Side-chain swaps in an antibody Fv against a methyltransferase domain protein

The target was a methyltransferase type 11 domain-containing protein from Ignavibacteria.

Target sequence: MKIIIGAGRTKYKGWFNTDKRILNVTDEKHFQRLFGKRKIDFILAEHVLEHLTIDQINMMIKNLEKYSNENLNIRIAVPDGNNSDNNYINMVKPGGTGDGSSDHKNLFTYKSLNKIFLKHRFRPTLVEYWDETGIFHSSYNDDEKGNILRSSVNDPRNKEDKLFYTSLIVDYHK

Starting Fv: VH: QVQLKQSDAELVKPGASVKISCKASGYTSNNIIAHWVKQKPEQGLDWIGYINTRDDEIKYNEKFKDKVTLTADKSSSTASMHLNSLTSEDSAVYFCKRNSRRNMYWGQGTTLTVSS VL: DILMTQSHKFMSTSVGDRVSITCKASQDILEMLAWYQQKPGRSPKVLIYSASKRVTGVPDRFTGSGSGTDFTLTISNVQSEDLTDYFCQQMYEVPLTFGVGTKLELK

Modelled complex:
């Protein structure tokens, strides 16, 4: 199965859309009810994890492991704390000026996000990120692992010669 | 086409200070991201630090934190490194490296000789 | 700090041969590694970024491979101009440390 966590209005062909009422990622009973006979192959979570505490993310990963196949891929997109643009950081930081930022719990980098997933033995593949020296890297294309609307190529705020908004995009797998 | 021109070689006395500059031409970015690297003769490369003018971010390798001050001037597209309290251990070739999107550009190097 | 180890300071080869230069990181750096070539009296020139991606204009006889902690730069069909120094650099975390280099020499 291909699952979108926190889908909102996002719909992709062949993906099962969920929101917190249908699938609370911290509640194993929701996983058992939805996936007890079915195994998850792909998870797409675009701008969800920054609203969760570290403990809640750990609970989510444990639930995902329990109800997934061996070839699970978890595609995460979150605001990138290594983006050196002060306007961007002020928008996305916890308590920032952007939509939903008042509820942000964390501003992740690939190091801090990877650290959480590595505790559960998930290996990261960096898809789109700023490094610690202010250089942007992307191998992102729309693919079978899930489309990210707030990616460098898809976000309408971005111009041909300037990136106004980027996400940290990481694929986690075993 | 981007070119980085570093300041000329310097011969200075112990205890002095020196400023090494790195000026870009053919570079159209309105921000400067510059790295500095030290290479002693017959030795490897040491990363000194970087400066990013977008948010005035400066990071130093801890071993150089008290030796080096990094600055940048966007109007002249020039990054600079100030070394203080010079000793013979500071004698080296110093490189600037400038980043632009996906490209890396290196300056020609500046030889610093600290001798009495 | 992440230690980058190039186990061979010198390697001997012949023109036309295939040679592999290794670099090992003291911790997992994913694919965040660059390879540089440096000729005597010159500044470093980047060959490979992100462990395996060749910079535009670099000959296809240069290939990078590896991830995690173990990385390799392979030069197929070695040319005389390739007989120089090669450095790796990790791009995973500050300070962005270098290997000590490998000098490729004529056998």
């Amino acid at each position: 199965m291909k699952i979108i966590i926190g889908a909102g209005r996002t719909k992709y062909k062949g993906w099962f859309n969920t929101d917190k009422r249908i699938l609370n990622v911290t509640d194993e009973k929701h996983f058992q009810r939805l996936f007890g006979k079915r195994k998850i192959d792909f998870i797409l979570a675009e701008h969800v994890l920054e609203h969760l505490t570290i403990d809640q993310i750990n609970m989510m990963i444990k639930n995902l492991e329990k109800y997934s196949n061996e070839n699970l891929n978890i595609r995460i997109a979150v605001p990138d704390g290594n983006n050196s643009d002060n306007n961007y950081i002020n928008m996305v930081k916890p308590g920032g000026t952007g939509d939903g930022s008042s509820d942000h719990k964390n501003l992740f980098t690939y190091k801090s996000l990877n650290k959480i997933f590595l505790k559960h033995r998930f290996r990261p593949t960096l898809v789109e990120y700023w490094d610690e020296t202010g250089i942007f890297h992307s191998s992102y294309n729309d693919d079978e692992k899930g489309n990210i609307l707030r990616s460098s190529v898809n976000d309408p705020r971005n111009k041909e010669d300037k990136l106004f908004y980027t996400s940290l995009i990481v694929d986690y797998h075993k | 086409q981007v070119q980085l021109k570093q300041s000329d070689a310097e011969l200075v006395k112990p205890g002095a200070s020196v400023k090494i500059s790195c000026k870009a031409s053919g570079y159209t970015s309105n921000n400067i991201i510059a790295h500095w690297v030290k290479q002693k003769p017959e030795q490897g490369l040491d990363w000194i630090g970087y400066i990013n003018t977008r948010d005035d971010e400066i990071k130093y390798n801890e071993k150089f934190k008290d030796k080096v001050t990094l600055t940048a001037d966007k109007s002249s597209s020039t990054a600079s490194m100030h070394l203080n309290s010079l000793t013979s251990e500071d004698s080296a070739v110093y490189f600037c490296k400038r980043n632009s999107r996906r490209n890396m550009y290196w300056g020609q190097g500046t030889t610093l000789t600290v001798s009495s | 700090d992440i230690l980058m180890t190039q186990s061979h300071k010198f390697m001997s080869t012949s023109v036309g041969d295939r040679v592999s230069i290794t670099c090992k990181a003291s911790q997992d750096i994913l694919e965040m590694l660059a390879w540089y070539q440096q000729k005597p009296g010159r500044s470093p020139k980047v060959l490979i970024y992100s462990a395996s991606k060749r910079v535009t204009g670099v000959p296809d006889r240069f290939t990078g491979s590896g991830s995690g902690t173990d990385f390799t730069l392979t030069i197929s069909n070695v040319q005389s101009e390739d007989l120089t120094d090669y450095f790796c650099q990790q791009m995973y975390e500050v300070p962005l440390t270098f290997g000590v280099g490998t000098k490729l020499e004529l056998k």

All structures and binding effects here were model predictions, and experiments might show otherwise.

Predicted affinity following H:N99Y and L:Y92I turned out lower (H: and L: mark the heavy and light chains, target residues have no prefix, and each chain is numbered sequentially). H:Asn99 in CDR-H3 had rested against Ile135, while L:Tyr92 in CDR-L3 had lain against Tyr110 and Lys111. The variant could not be placed reliably on the target, so neither swap could be singled out. The starting design remained the incumbent.

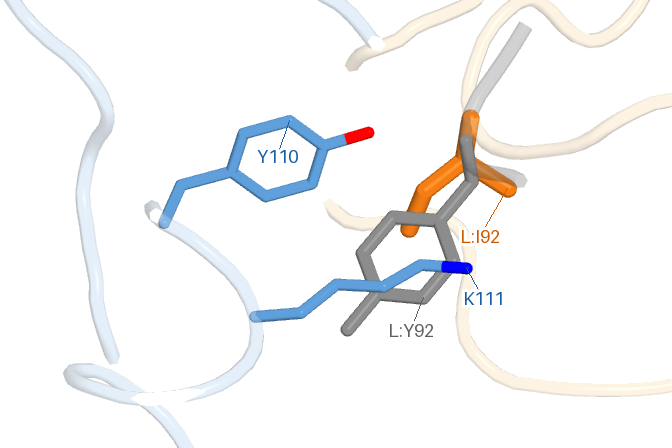
The L:Y92I swap, with the old side chain gray, the new one orange, and target residues Tyr110 and Lys111 blue. In every panel, a dashed line is a polar contact in that particular model; some don't hold up in repeat predictions, and the text doesn't count them.

The H:R101F variant was set against the incumbent, and its computed binding was about the same. This CDR-H3 position exchanged a hydrogen bond to the Asp161 backbone for packing against Trp130, Phe136 and Leu163, plus a main-chain bond with Phe136. The aromatic ring plausibly suited that hydrophobic patch, but the losses, including a bond from L:Val94 to Glu132, may have cancelled the benefit. The swap was not kept.

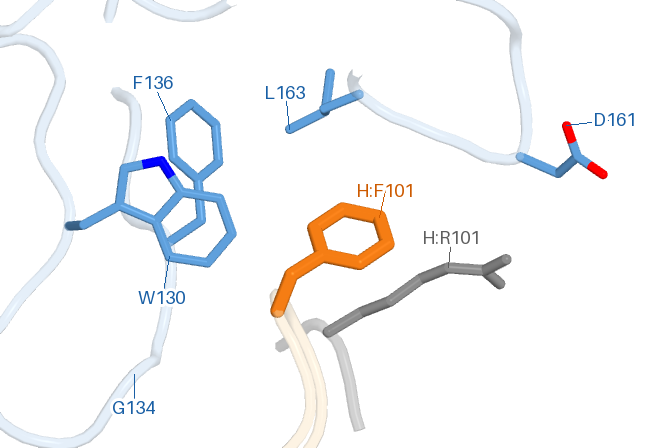
H:R101F with target residues Trp130, Phe136, Asp161 and Leu163.

The variant with H:R101Q and L:V94L was a keeper, predicted to bind better. Glutamine reached the same patch as phenylalanine, made the same main-chain bond, and also hydrogen-bonded to the Leu163 backbone. In CDR-L3, L:Leu94 only grazed Glu132, to which the valine backbone had bonded. Glutamine's combination of packing and polar bonding seemed the likelier benefit, although it was not tested alone. Both swaps were carried forward.

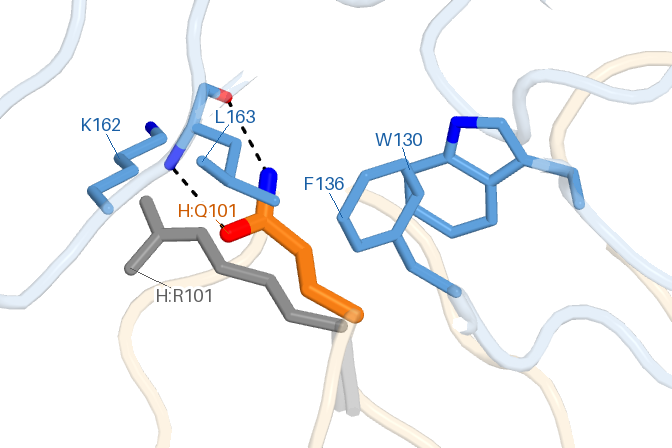
H:R101Q with target residues Trp130, Phe136 and Leu163, the old binder superimposed on the new pose.

Modelled affinity following L:M32V turned out far higher. Methionine in CDR-L1 had touched Tyr110, Leu126 and Tyr129, whereas valine touched only Tyr129. Those contacts did not explain the gain, though a short, branched side chain may have fitted with less crowding and less flexibility to lose. This variant became the incumbent.

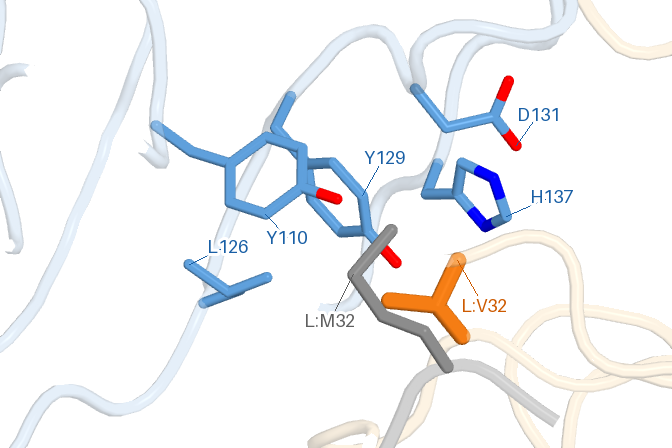
L:M32V with target residues Tyr110, Leu126 and Tyr129.

Set against the incumbent, the variant with H:R54L and L:Y92L was far inferior in predicted binding. H:Arg54 in CDR-H2 had bonded to the backbones of Gly81 and Asn83 and lain along Ser84, Asp85, Asn86 and Ile89. Leucine could supply neither its polar tip nor the ring that L:Tyr92 presented to Tyr110 and Lys111. No dependable complex emerged to show which mattered more.

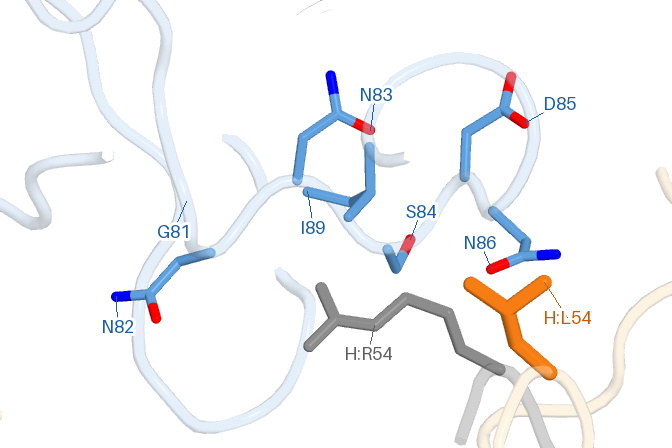
H:R54L with target residues Gly81 through Asn86 and Ile89.

The variant with H:R54G and L:L96H was dropped, as it was expected to bind worse. Glycine gave up the arginine's hydrogen bonds, and histidine in CDR-L3 merely brushed Asp131 and Thr133, whereas leucine had packed against Thr133. The Fv shifted, and H:His35 and H:Asn99 lost their bonds to the Thr133 backbone. Either swap could have caused this.

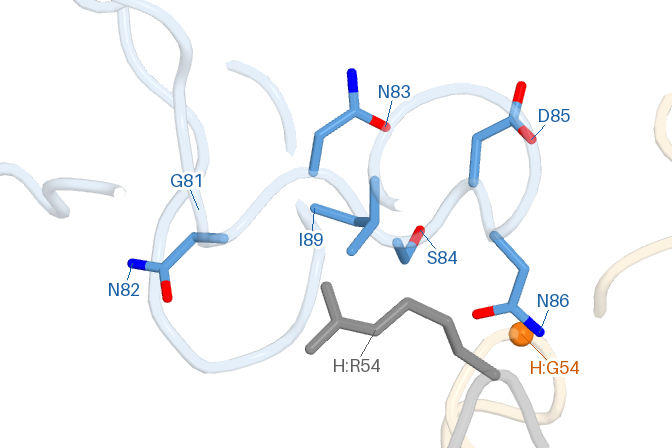
H:R54G with target residues Gly81 through Asn86 and Ile89.

Computed affinity following H:S29L and H:I32V turned out higher. Neither CDR-H1 position made steady contact with the target before or after, so the effect was presumably indirect, perhaps through loop shape. Nearby, H:Asn31 settled against Asp85 and H:Ile33 against Ser84, while H:Arg54 released Gly81 and Asn83. Both swaps joined the incumbent.

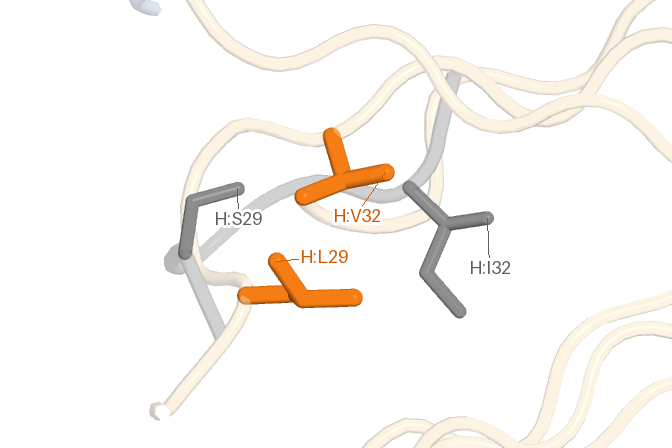
H:S29L and H:I32V, with no target residue near enough to be drawn.

The variant with H:R54D and L:S50T was compared with the incumbent, and its predicted binding was superior. H:Arg54 had by then formed a salt bridge with Asp85, whereas aspartate made no lasting contact. In CDR-L2, serine's hydrogen bond to His137 gave way to packing by threonine, which has an extra methyl group. Elsewhere, H:Asn30 reached Asp161 and Lys162, and H:Asn31 bonded to the Gly134 backbone. Credit could not be divided, but the salt bridge was evidently dispensable here. Both swaps were retained.

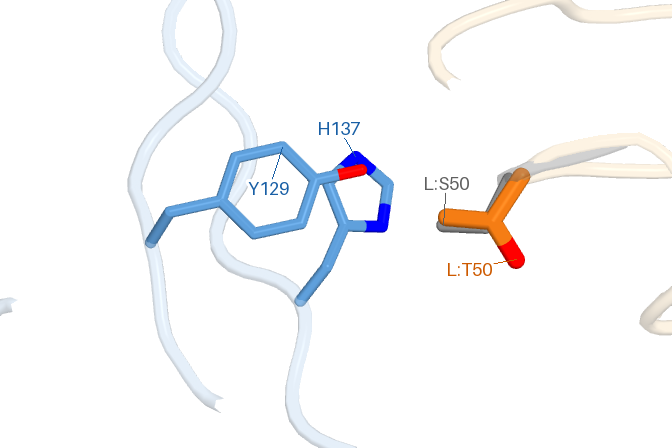
L:S50T with target residues Tyr129 and His137.

The variant with H:H35N and L:Y92E was discarded, with far worse modelled binding. H:His35 in CDR-H1 had packed against Thr133 and bonded to its backbone, but the smaller asparagine scarcely reached it. L:Glu92 still touched Tyr110 and hydrogen-bonded to it. The loosened hold on Thr133, the exchange of a ring for a charge, or both could have been responsible.

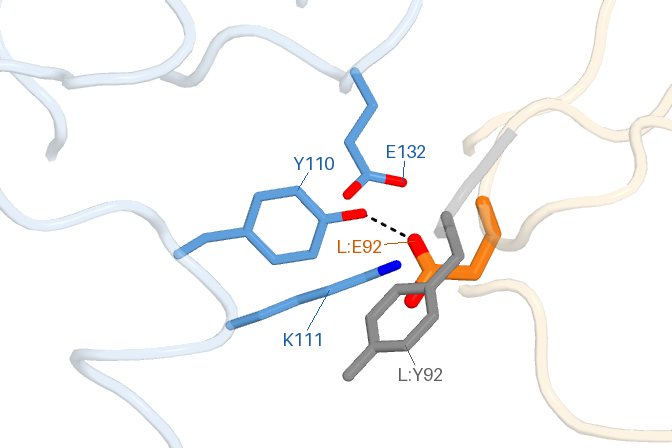
L:Y92E with target residues Tyr110, Lys111 and Glu132.

Predicted affinity following H:N99D and L:Y92V turned out far lower. H:Asn99 had bonded to the Thr133 backbone beside Ile135. Aspartate has a similar shape but lacks the amide hydrogen-bond donor and would bring charge near a hydrophobic residue, while valine offers much less surface than tyrosine. These explanations remained conjecture, because the variant's placement was uncertain.

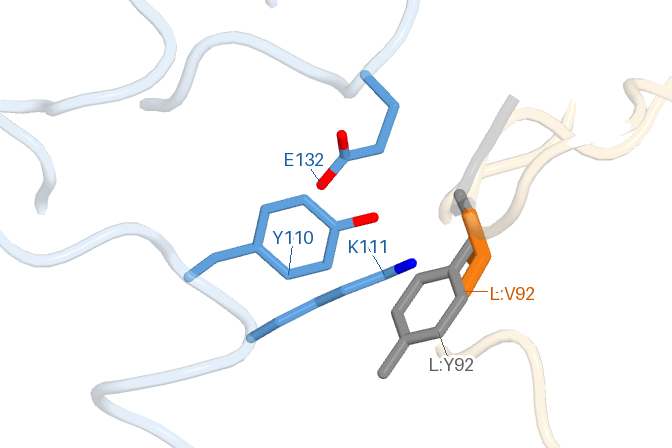
L:Y92V with target residues Tyr110, Lys111 and Glu132.

Against the incumbent, the variant with H:D55L and L:Y49M was practically indistinguishable in computed binding. Leucine in CDR-H2 lay against Ser84 and Asn86, where aspartate had only skimmed Asn86. In the light-chain framework, methionine preserved tyrosine's contact with His137 but not with Ile135. H:Asn30 and H:Asn31 also lost their bonds to Asp161 and Gly134. Gains and losses may have balanced, and the incumbent stayed.

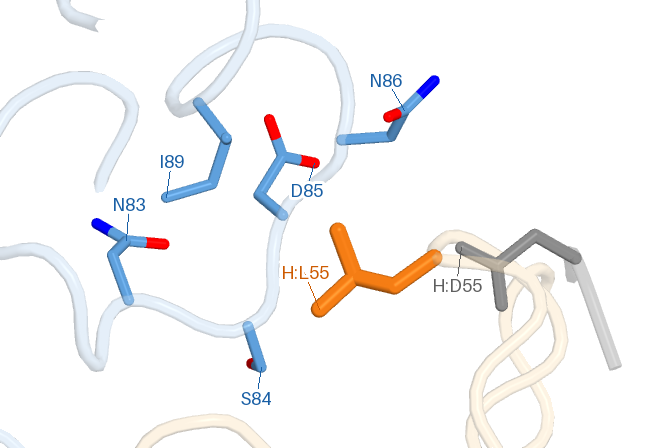
H:D55L with target residues Ser84, Asp85 and Asn86, the old binder superimposed on the new pose.

The variant with H:N99S and L:Y49R was dropped, being predicted to bind far worse. Serine preserved asparagine's contacts with Thr133 and Ile135, but arginine hardly met Ile135 and His137, against which L:Tyr49 had rested. This suggested that a flexible, charged side chain replaced the ring poorly, although a cost from serine could not be excluded.

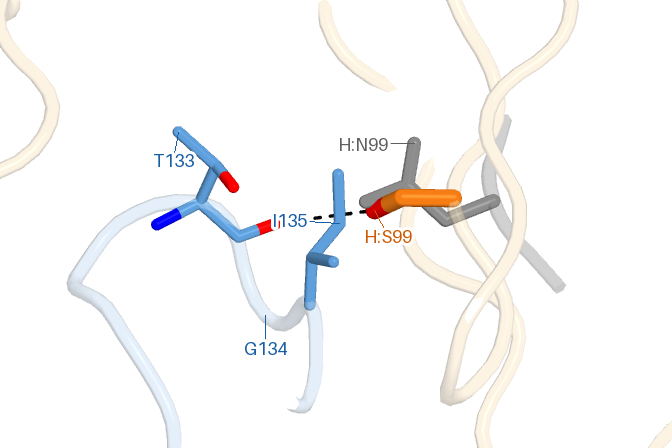
H:N99S with target residues Thr133, Gly134 and Ile135.

Modelled affinity following L:Y92G turned out far lower. Glycine still made a main-chain hydrogen bond, now to Lys111 instead of Tyr110, but packing against both residues vanished. Because this swap stood alone, it showed that the tyrosine mattered, probably through its broad ring and perhaps also because glycine loosened the loop. It also offered a common explanation for the earlier losses involving this position.

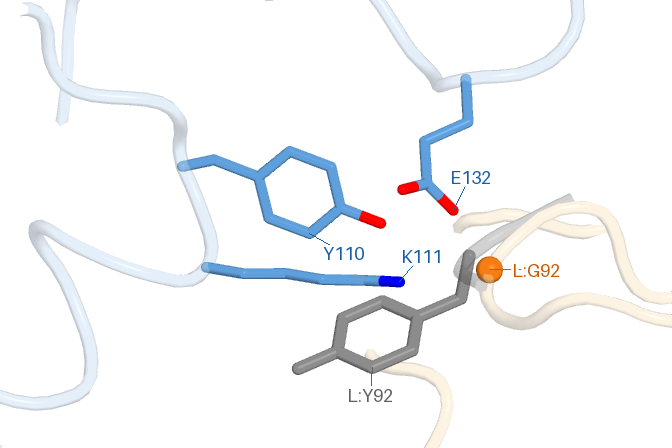
L:Y92G with target residues Tyr110, Lys111 and Glu132.

The H:R102S variant was set against the incumbent, and its predicted binding was far inferior. Arginine in CDR-H3 had lain against Phe136, whereas serine found no stable partner, and neighbouring H:Gln101 lost contact with Trp130. Arginine's long chain and flat, cationic end suit aromatic surfaces, and serine was probably too short to substitute.

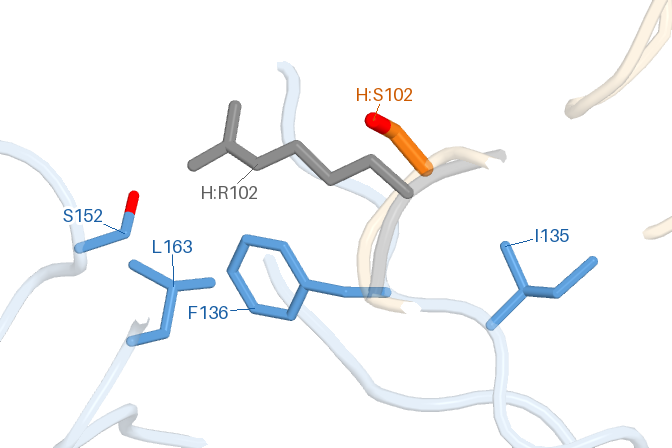
H:R102S with target residues Ile135, Phe136, Ser152 and Leu163.

The best design overall carried H:S29L, H:I32V, H:R54D, H:R101Q, L:M32V, L:S50T and L:V94L. It was predicted to bind far better than the starting Fv, and its interface was modelled with confidence.

Final Fv: VH: QVQLKQSDAELVKPGASVKISCKASGYTLNNVIAHWVKQKPEQGLDWIGYINTDDDEIKYNEKFKDKVTLTADKSSSTASMHLNSLTSEDSAVYFCKRNSQRNMYWGQGTTLTVSS VL: DILMTQSHKFMSTSVGDRVSITCKASQDILEVLAWYQQKPGRSPKVLIYTASKRVTGVPDRFTGSGSGTDFTLTISNVQSEDLTDYFCQQMYELPLTFGVGTKLELK

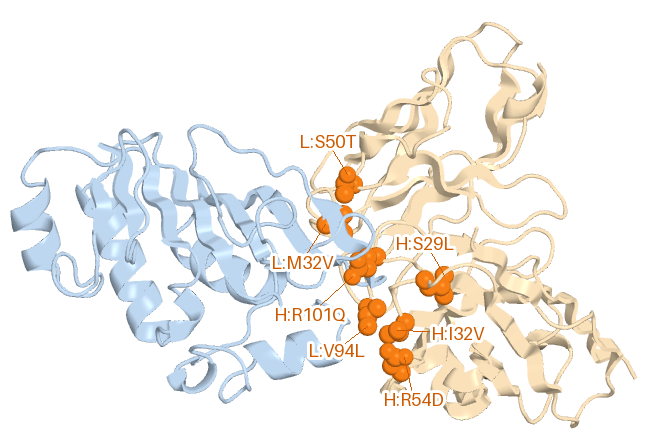
The final complex, with the target pale blue, the binder pale orange, and side chains that differ from the start as orange spheres.

The predictions favoured a binder that gripped the target from Tyr129 to Ser138, combining packing with hydrogen bonds to its backbone. Polar H:His35 and H:Asn99 held Thr133, with hydrophobic L:Leu96 alongside. Long side chains at H:Gln101 and H:Arg102 covered Trp130, Phe136 and Leu163, while uncharged L:Tyr49 and L:Thr50 met His137. The clearest evidence, from single swaps, favoured compact L:Val32 against Tyr129, aromatic L:Tyr92 against Tyr110 and Lys111, and H:Arg102 against Phe136.

The predictions disfavoured stripping the ring from L:Tyr92 or shortening H:Arg102. Less certainly, because those swaps came in pairs, they disfavoured replacing H:His35, H:Asn99 or L:Leu96, or putting arginine in place of L:Tyr49. The target's surface around Asp85 did not appear to need a salt bridge, and a longer list of contacts did not by itself mean better predicted binding.